# Substitutions in a nanobody against the ribonuclease P protein

The target was the protein component of ribonuclease P from Actinomycetes, part of the enzyme that trims the 5′ ends of precursor tRNAs.

Target sequence: MLPAAHRLTDSDAFRLTVRSGRRAGTRLLVVHLLVEESADQQPAQVGFTVSKAVGNAVVRNRVKRRLRHLTREHLSTLEELPGRVTMVVRALPASATATSAELGNDLQHSLGRLLGARVPA

Starting nanobody: EVQLLESGGGEVQPGGSLRLSCAASGFTVSEYIMSWYRQAPGKQREWVSVILHGGDTIYAESVKGRFTISRDNAKNTLYLQMSSLRAEDTAVYYCVRPNRSGSSRGGRKALYWGQGTLVTVKP

Predicted starting complex, target first:
């Protein structure tokens, strides 16, 4: 479970992260990461979206839950970034049949590309 | 022991340039996401720029195109090259390193701060 303080709930911030964030993708997912100016030091916030092409609501909810669980392990790394940090993880159609290990590896790979390869396993 | 020592501040005319340095000890600069913050009189501290593990850089909009963050791994030193300076850039500038934890927790970020170096841009 992703702690409530780390859940991205602001729809404007979600949209801005997708449109203006730095991107890194794999066959299974795309990560969007945005660092904004902020006077306050706030917890990093993470949102999730699952493409309609991934499957029906049951499949999409399962993929989203897996990604929330896997992303929890990266929160401390995101907290090393300054400013207001928002991240959106978007699941692609191939994620419907991926294992949790495959999703975790691709998430780690995408974060490594965005942060310069110092993402813990 | 983690130590961060800023230098290079001073007075400069509008449009001028300065290079700030941050000599780091007790850790290796390239192993951390390093940043510069500033605090203008009467204002809250704000981040200015960050250099990521792989060397990619991100800037606050207010300094983009005018400031350049860099590091010299052989000297274990972080730099901020400032150009086209304006009166609103007047502030104390801080070199900042994240404080890593073993457990994930929500809340405020823990940071190591230098003592700061004052930059004054005269009108």
């Amino acid at each position: 479970m992703l702690p409530a303080a780390h859940r991205l709930t602001d729809s404007d911030a979600f949209r801005l992260t997708v449109r203006s964030g730095r991107r890194a993708g794999t066959r299974l997912l795309v990560v969007h990461l945005l660092v904004e100016e902020s006077a306050d030091q706030q917890p990093a916030q993470v949102g999730f979206t699952v493409s309609k092409a991934v499957g029906n609501a049951v499949v999409r909810n399962r993929v989203k839950r897996r990604l929330r669980h896997l992303t929890r392990e990266h929160l401390s790394t995101l907290e090393e970034l300054p400013g207001r940090v928002t991240m959106v993880v978007r699941a692609l159609p191939a994620s419907a049949t991926a294992t949790s290990a495959e999703l975790g590896n691709d998430l780690q790979h995408s974060l490594g590309r965005l942060l310069g390869a110092r993402v813990p396993a | 022991e983690v130590q961060l020592l800023e230098s290079g501040g001073g007075e400069v005319q509008p449009g001028g340039s300065l290079r700030l340095s941050c000599a780091a000890s007790g850790f290796t600069v390239s192993e951390y996401i390093m940043s510069w913050y500033r605090q203008a009189p009467g204002k809250q501290r704000e981040w200015v720029s960050v250099i990521l593990h792989g060397g990619d850089t991100i800037y606050a909009e207010s300094v983009k195109g005018r400031f350049t963050i860099s590091r010299d791994n052989a000297k274990n030193t972080l730099y901020l090259q400032m150009s086209s300076l304006r009166a609103e850039d007047t502030a104390v500038y801080y070199c900042v390193r994240p404080n890593r934890s073993g457990s994930s927790r929500g809340g405020r970020k823990a940071l190591y701060w230098g003592q700061g170096t004052l930059v004054t841009v005269k009108p």

The site comprised target R22, the stretch from V35 to Q42, the segment from L78 to G83, and the helix end and loop from L114 to R118, along with H6 and V85. Numbering runs sequentially along each chain, without an antibody scheme, and every substitution was in the binder. All structures and binding effects were computed, and none was tested by experiment.

## G54Y

G54 in CDR2 only brushed target L115 and G116. Tyrosine here was predicted to weaken binding, so the starting design remained the running best. Y54 rested against target G116, but that contact may not have repaid the loss of glycine's backbone freedom.

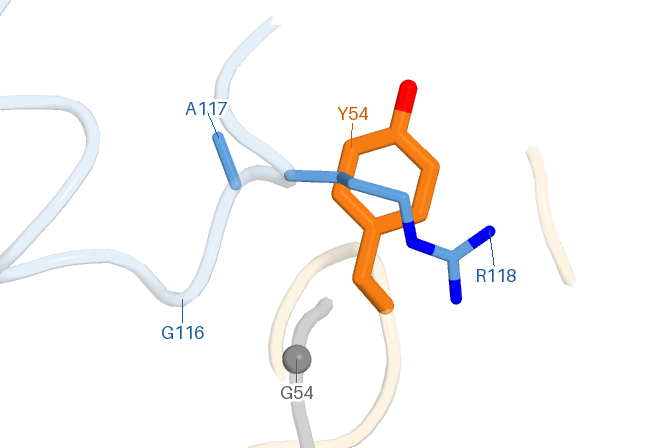
G54Y near target G116, A117 and R118, with the old side chain gray, the new one orange and target residues blue. These views use one predicted model apiece and draw its polar contacts as dashes; the text counts only contacts that most of the models share.

## H53I and R105G

H53 in CDR2 shared a backbone hydrogen bond with target L115 and lay against R118, while R105 in CDR3 grazed target H6. Isoleucine and glycine left predicted binding essentially unchanged and were not kept. I53 retained the backbone bond and leaned on target G116, perhaps an even trade. G105 had no stable contact, and binder Q44 left target A39.

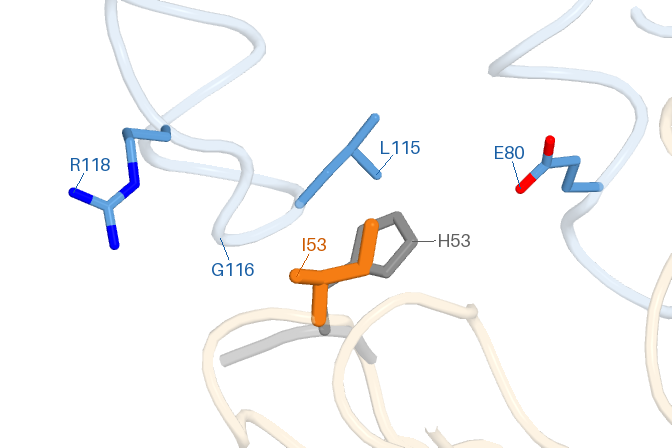
H53I among target E80, L115, G116 and R118.

## H53D and L111I

This variant placed aspartate at H53, beside target L115 and R118, and isoleucine at CDR3's L111, which skimmed target Q41. It was predicted to weaken binding greatly and was dropped. No reliable pose emerged, so contacts could not explain the result.

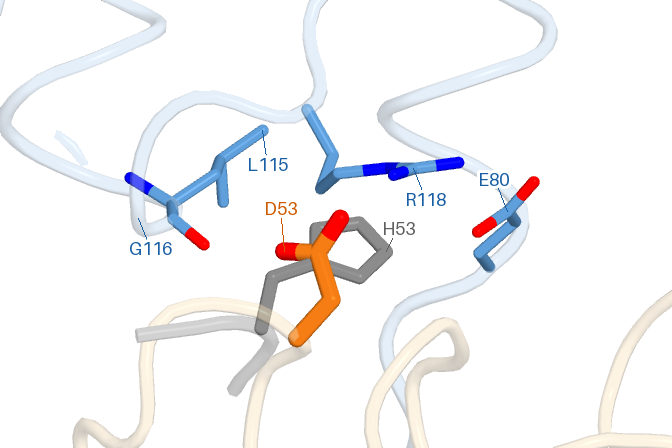
H53D laid onto the earlier design's pose, near target E80, L115 and R118.

## L111F

L111, with its faint contact to target Q41, became phenylalanine. The substitution was predicted to strengthen binding and entered the running best. F111 lightly touched target Q41 and E79 through P82. Binder Y37 gained a hydrogen bond to the target G83 backbone and binder H53 settled against target L115, although binder W47 lost its bond to the target E36 backbone. The larger ring may have seated the whole face better.

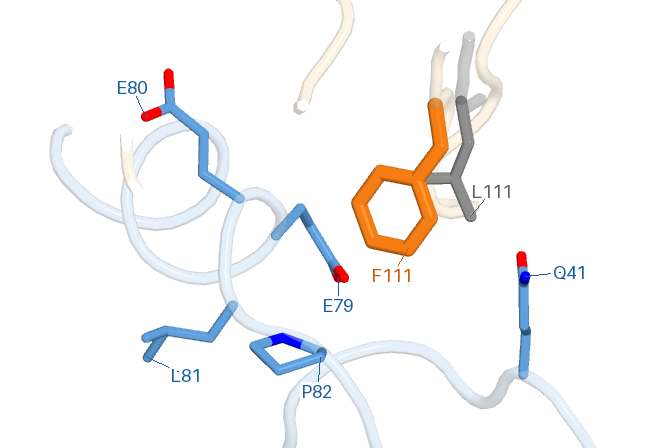
L111F beside target Q41 and E79 through P82.

## G54H and G107Q

Both glycines made only glancing contacts, G54 with target L115 and G116, and CDR3's G107 with target P43 and E79. Predicted binding weakened with histidine and glutamine, and neither was retained. H54 bonded to the target R113 backbone and met G116, while Q107 grazed target Q41. The contacts recently gained by binder Y37 and H53 disappeared, suggesting a disturbed fit.

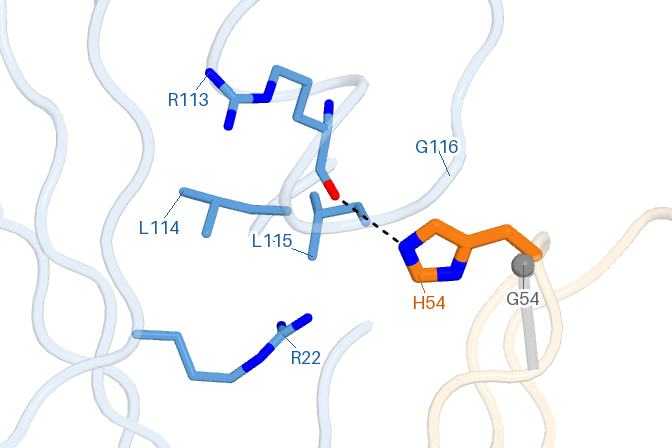
G54H near target R22 and R113 through G116.

## P98N

P98 in CDR3 lay against target E80. Replacing it with asparagine was predicted to weaken binding sharply, so proline stayed. N98 still touched target E80 and added a hydrogen bond to its backbone, but binder S35 lost target P82 and binder H53 lost its packing with target L115. Proline's rigidity probably mattered more than an extra polar contact.

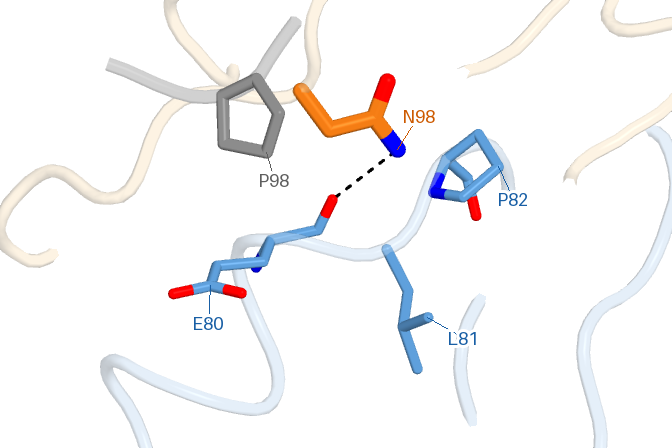
P98N beside target E80, L81 and P82.

## E31D and H53Y

E31 in CDR1 had no lasting contact, whereas H53 bonded to the target L115 backbone and touched L115, G116 and R118. Together, aspartate and tyrosine were predicted to strengthen binding, and both were carried forward. Y53 kept the backbone bond, lay against target L115 and R118, and added a hydrogen bond to target E80. With D31 still out of contact, tyrosine's reach across two target segments was the likelier cause, though it was not isolated.

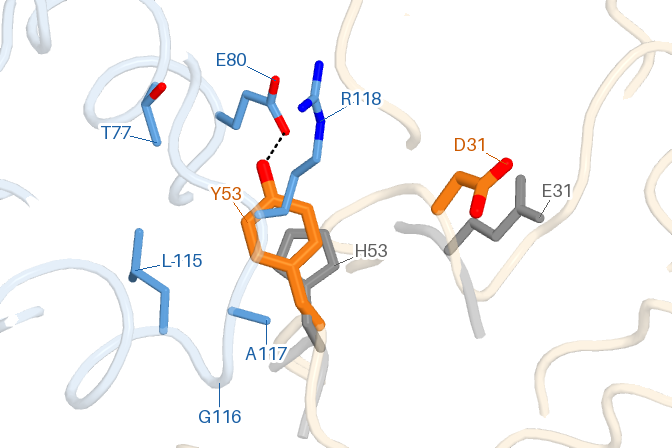
H53Y and E31D with target T77, E80 and L115 through R118.

## D31E, Y53D and G106S

Y53, which linked target E80 to L115 and R118, became aspartate. D31 and CDR3's G106, both without steady contacts, became glutamate and serine. Binding was predicted to weaken severely, and the running best stood. D53 kept the backbone bond but lost the bond to target E80, while E31 and S106 brushed target R118 and A5, respectively. Both variants containing D53 fared badly, consistent with repulsion from target E80.

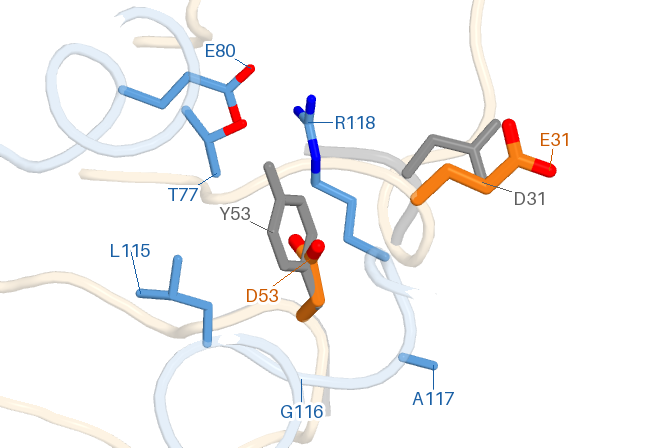
Y53D and D31E with target T77, E80 and L115 through R118.

## Y53F, P98E and G107E

Y53 hydrogen-bonded to target E80, P98 rested on the same residue, and G107 skimmed target P43. Phenylalanine and two glutamates were predicted to weaken binding greatly and were discarded. The complex could not be modeled with confidence. Added negative charge near an acidic patch, the missing hydroxyl and the lost proline were all possible causes.

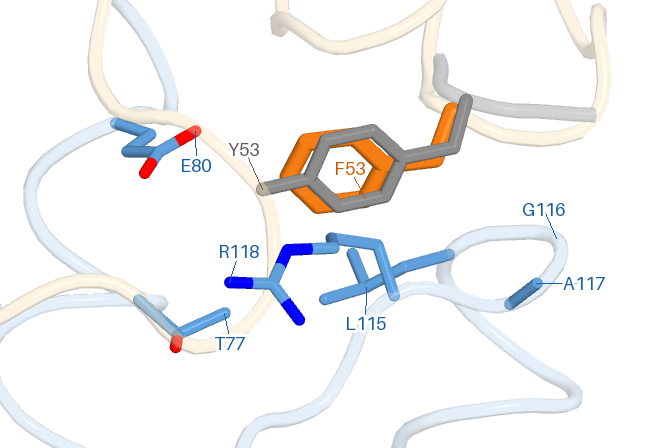
Y53F laid onto the earlier design's pose, near target E80, L115 and R118.

## V29I, S103A and G106Y

V29 in CDR1 and S103 and G106 in CDR3 had no steady contact with the target. Their joint replacement was predicted to strengthen binding, and this variant became the running best. The new residues were equally detached, but binder K109 gained a salt bridge to target E79 and lost its bond to the target G83 backbone. A change in loop shape was plausible, although no single substitution could be credited.

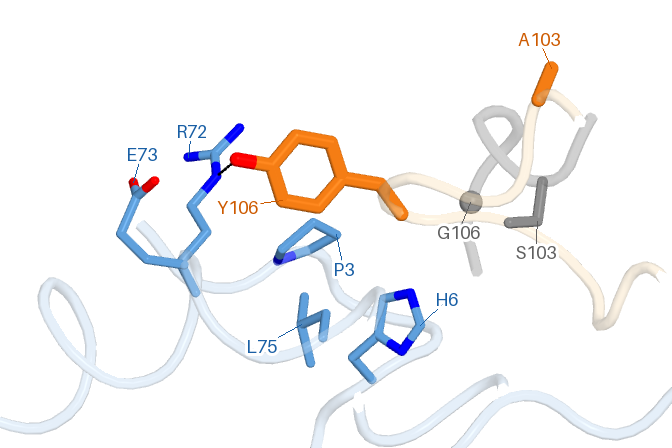
G106Y and S103A with target P3, H6, R72, E73 and L75.

## D56S and R100K

D56 in CDR2 formed a salt bridge with target R22, and R100 in CDR3 formed one with target E80 while lying against R118. With serine and lysine, predicted binding weakened, so the original pair stayed. S56 scarcely reached target R22, K100 had no stable partner, and binder K109 lost its bridge to target E79. Lost charge pairing was the likely cost, and lysine did not reproduce arginine's contacts despite sharing its charge.

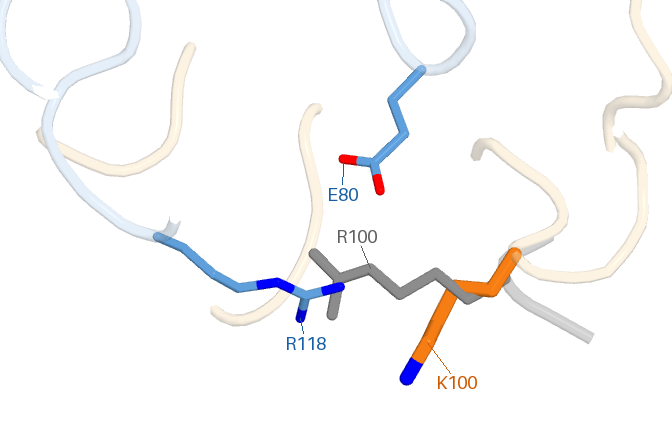
R100K near target E80 and R118.

## Y53L

In the running best, Y53 hydrogen-bonded to target E80 and R118 and lay against L115, A117 and R118. Leucine alone was predicted to weaken binding and was not adopted. L53 retained only the backbone bond to target L115 and contact with A117, and binder I58 lost target V35. This suggested that tyrosine's ring and hydroxyl offered more than a plain hydrophobic side chain.

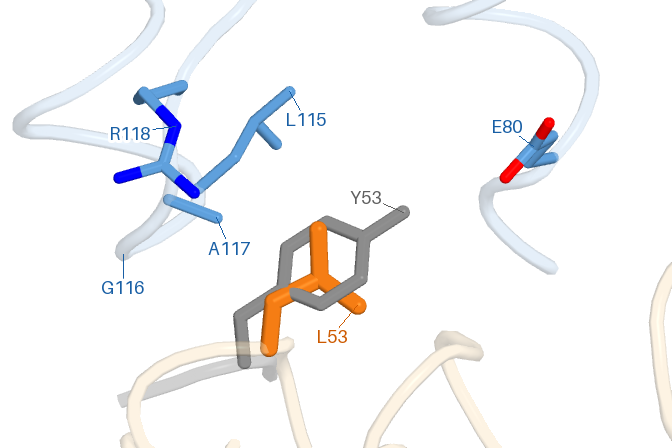
Y53L among target E80 and L115 through R118.

## S35D, G54H and K109R

S35 in CDR1 touched target P82, and G54 shared a backbone bond with target G116. K109 in CDR3 paired with target E79 and bonded to the L81 backbone. The three substitutions were predicted to weaken binding markedly and were rejected. H54 bonded to target R113 instead, and R109 reached the backbones of target Q42, L81 and G83 but lacked the salt bridge. D35 stayed on target P82, where burying a charge may have added to these losses.

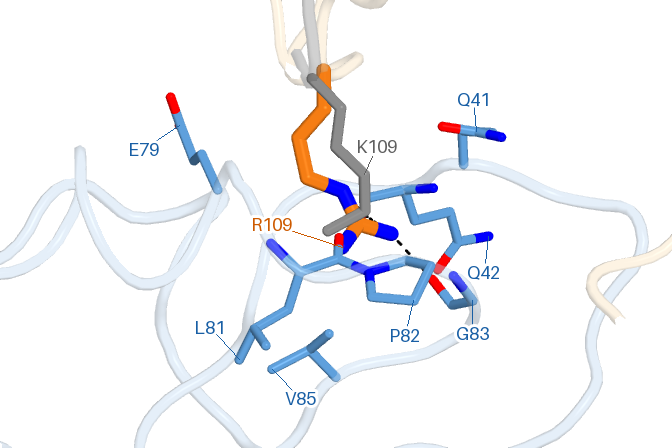
K109R near target Q42, E79, L81 and G83.

## G54T and S104H

G54, backbone-bonded to target G116, became threonine, and S104, a CDR3 residue without a steady partner, became histidine. A large weakening of binding was predicted, leaving the running best unchanged. T54 lost the bond and only grazed target L115 and G116, while H104 stayed out of contact. A β-branched residue probably suited this turn poorly.

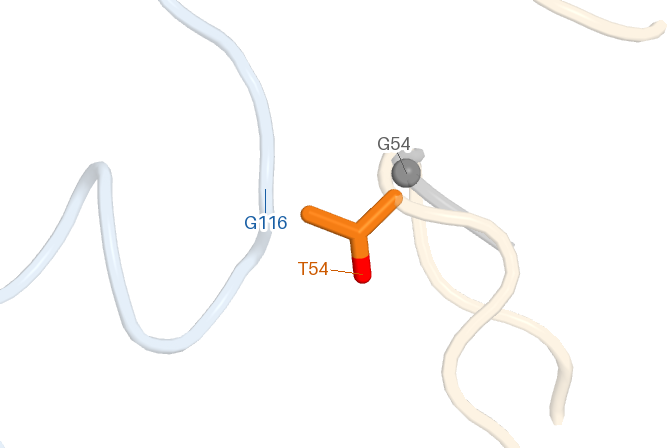
G54T beside target G116.

## S35I, G54L and S104L

Hydrophobic residues replaced S35 on target P82, G54 at target G116, and the unengaged S104. This variant was predicted to weaken binding and was set aside. I35 still met target P82, L54 kept the backbone bond and touched target G116 and A117, and L104 reached target P43. However, binder Y37 and W47 both lost target G83, so the added bulk may have shifted the framework.

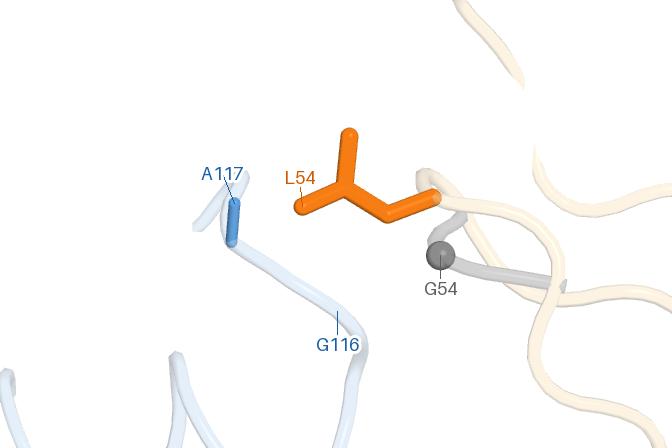
G54L beside target G116 and A117.

## L52I and R100E

L52 in CDR2 rested on target L115, and R100 paired with target E80. Isoleucine and glutamate were predicted to weaken binding substantially, and neither was kept. I52 preserved its contact, but E100 had none that lasted, and binder W47 lost target G83. Reversing the charge beside target E80 seemed the likelier cause.

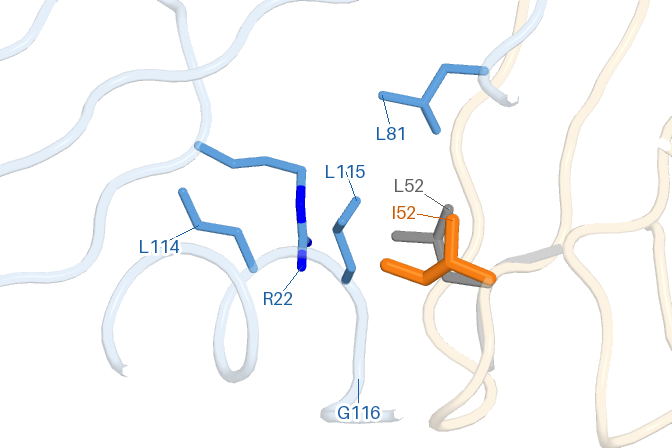
L52I near target R22, L81 and L114 through G116.

## Y53F, D56Y and K109F

Y53 hydrogen-bonded to target E80 and R118, while D56 and K109 formed salt bridges with target R22 and E79. Predicted binding weakened steeply with the three substitutions, and the running best held. F53 lost its side-chain hydrogen bonds, Y56 met target R22 through packing and a hydrogen bond, and F109 merely brushed target Q41. Aromatic surface apparently could not replace the lost polar pairings.

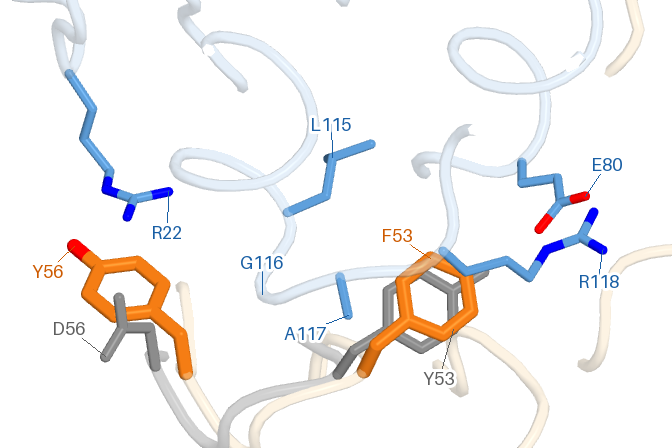
Y53F and D56Y with target R22, E80 and L115 through R118.

## The final design and the target's preferences

The overall best carried V29I, E31D, H53Y, S103A, G106Y and L111F. It was predicted to bind far more strongly than the start, with a confidently modeled interface.

Final nanobody: EVQLLESGGGEVQPGGSLRLSCAASGFTISDYIMSWYRQAPGKQREWVSVILYGGDTIYAESVKGRFTISRDNAKNTLYLQMSSLRAEDTAVYYCVRPNRSGASRYGRKAFYWGQGTLVTVKP

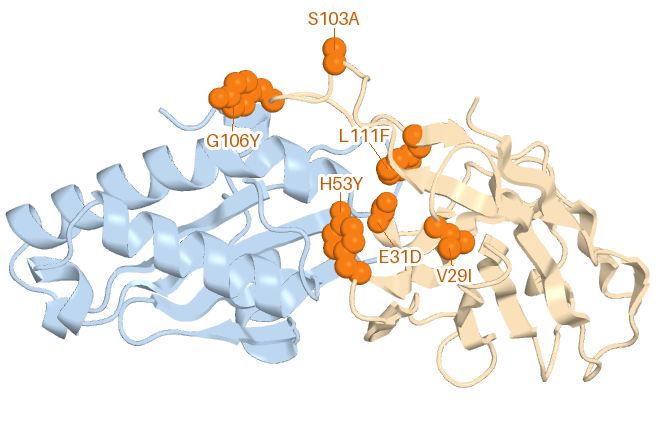
The final complex, with the target pale blue, the binder pale orange and side chains that differ from the start as orange spheres.

The predictions favored a largely nonpolar center. Binder S35, Y37, W47 and V50 surrounded target P82, binder I33 met target L81, binder L52 met target L115, and binder I58 lay on target R22 and V35. Several of these were never varied, so their role rested on modeled contacts alone. At the edge, phenylalanine was preferred to leucine at binder position 111.

Around that center, the models favored complementary charges: binder D56 for target R22, binder R100 for target E80, and binder K109 for target E79. They also preferred tyrosine at binder position 53 to span target E80 and R118, glycine at 54 for the turn beside target G116, and proline at 98.

The predictions argued against any tested side chain at binder position 54, and against variants that removed salt bridges or placed acids at binder positions 35, 53, 98 or 100, although the evidence on charge came from combined substitutions. Extra local contacts often failed to help when they came at the expense of the existing fit.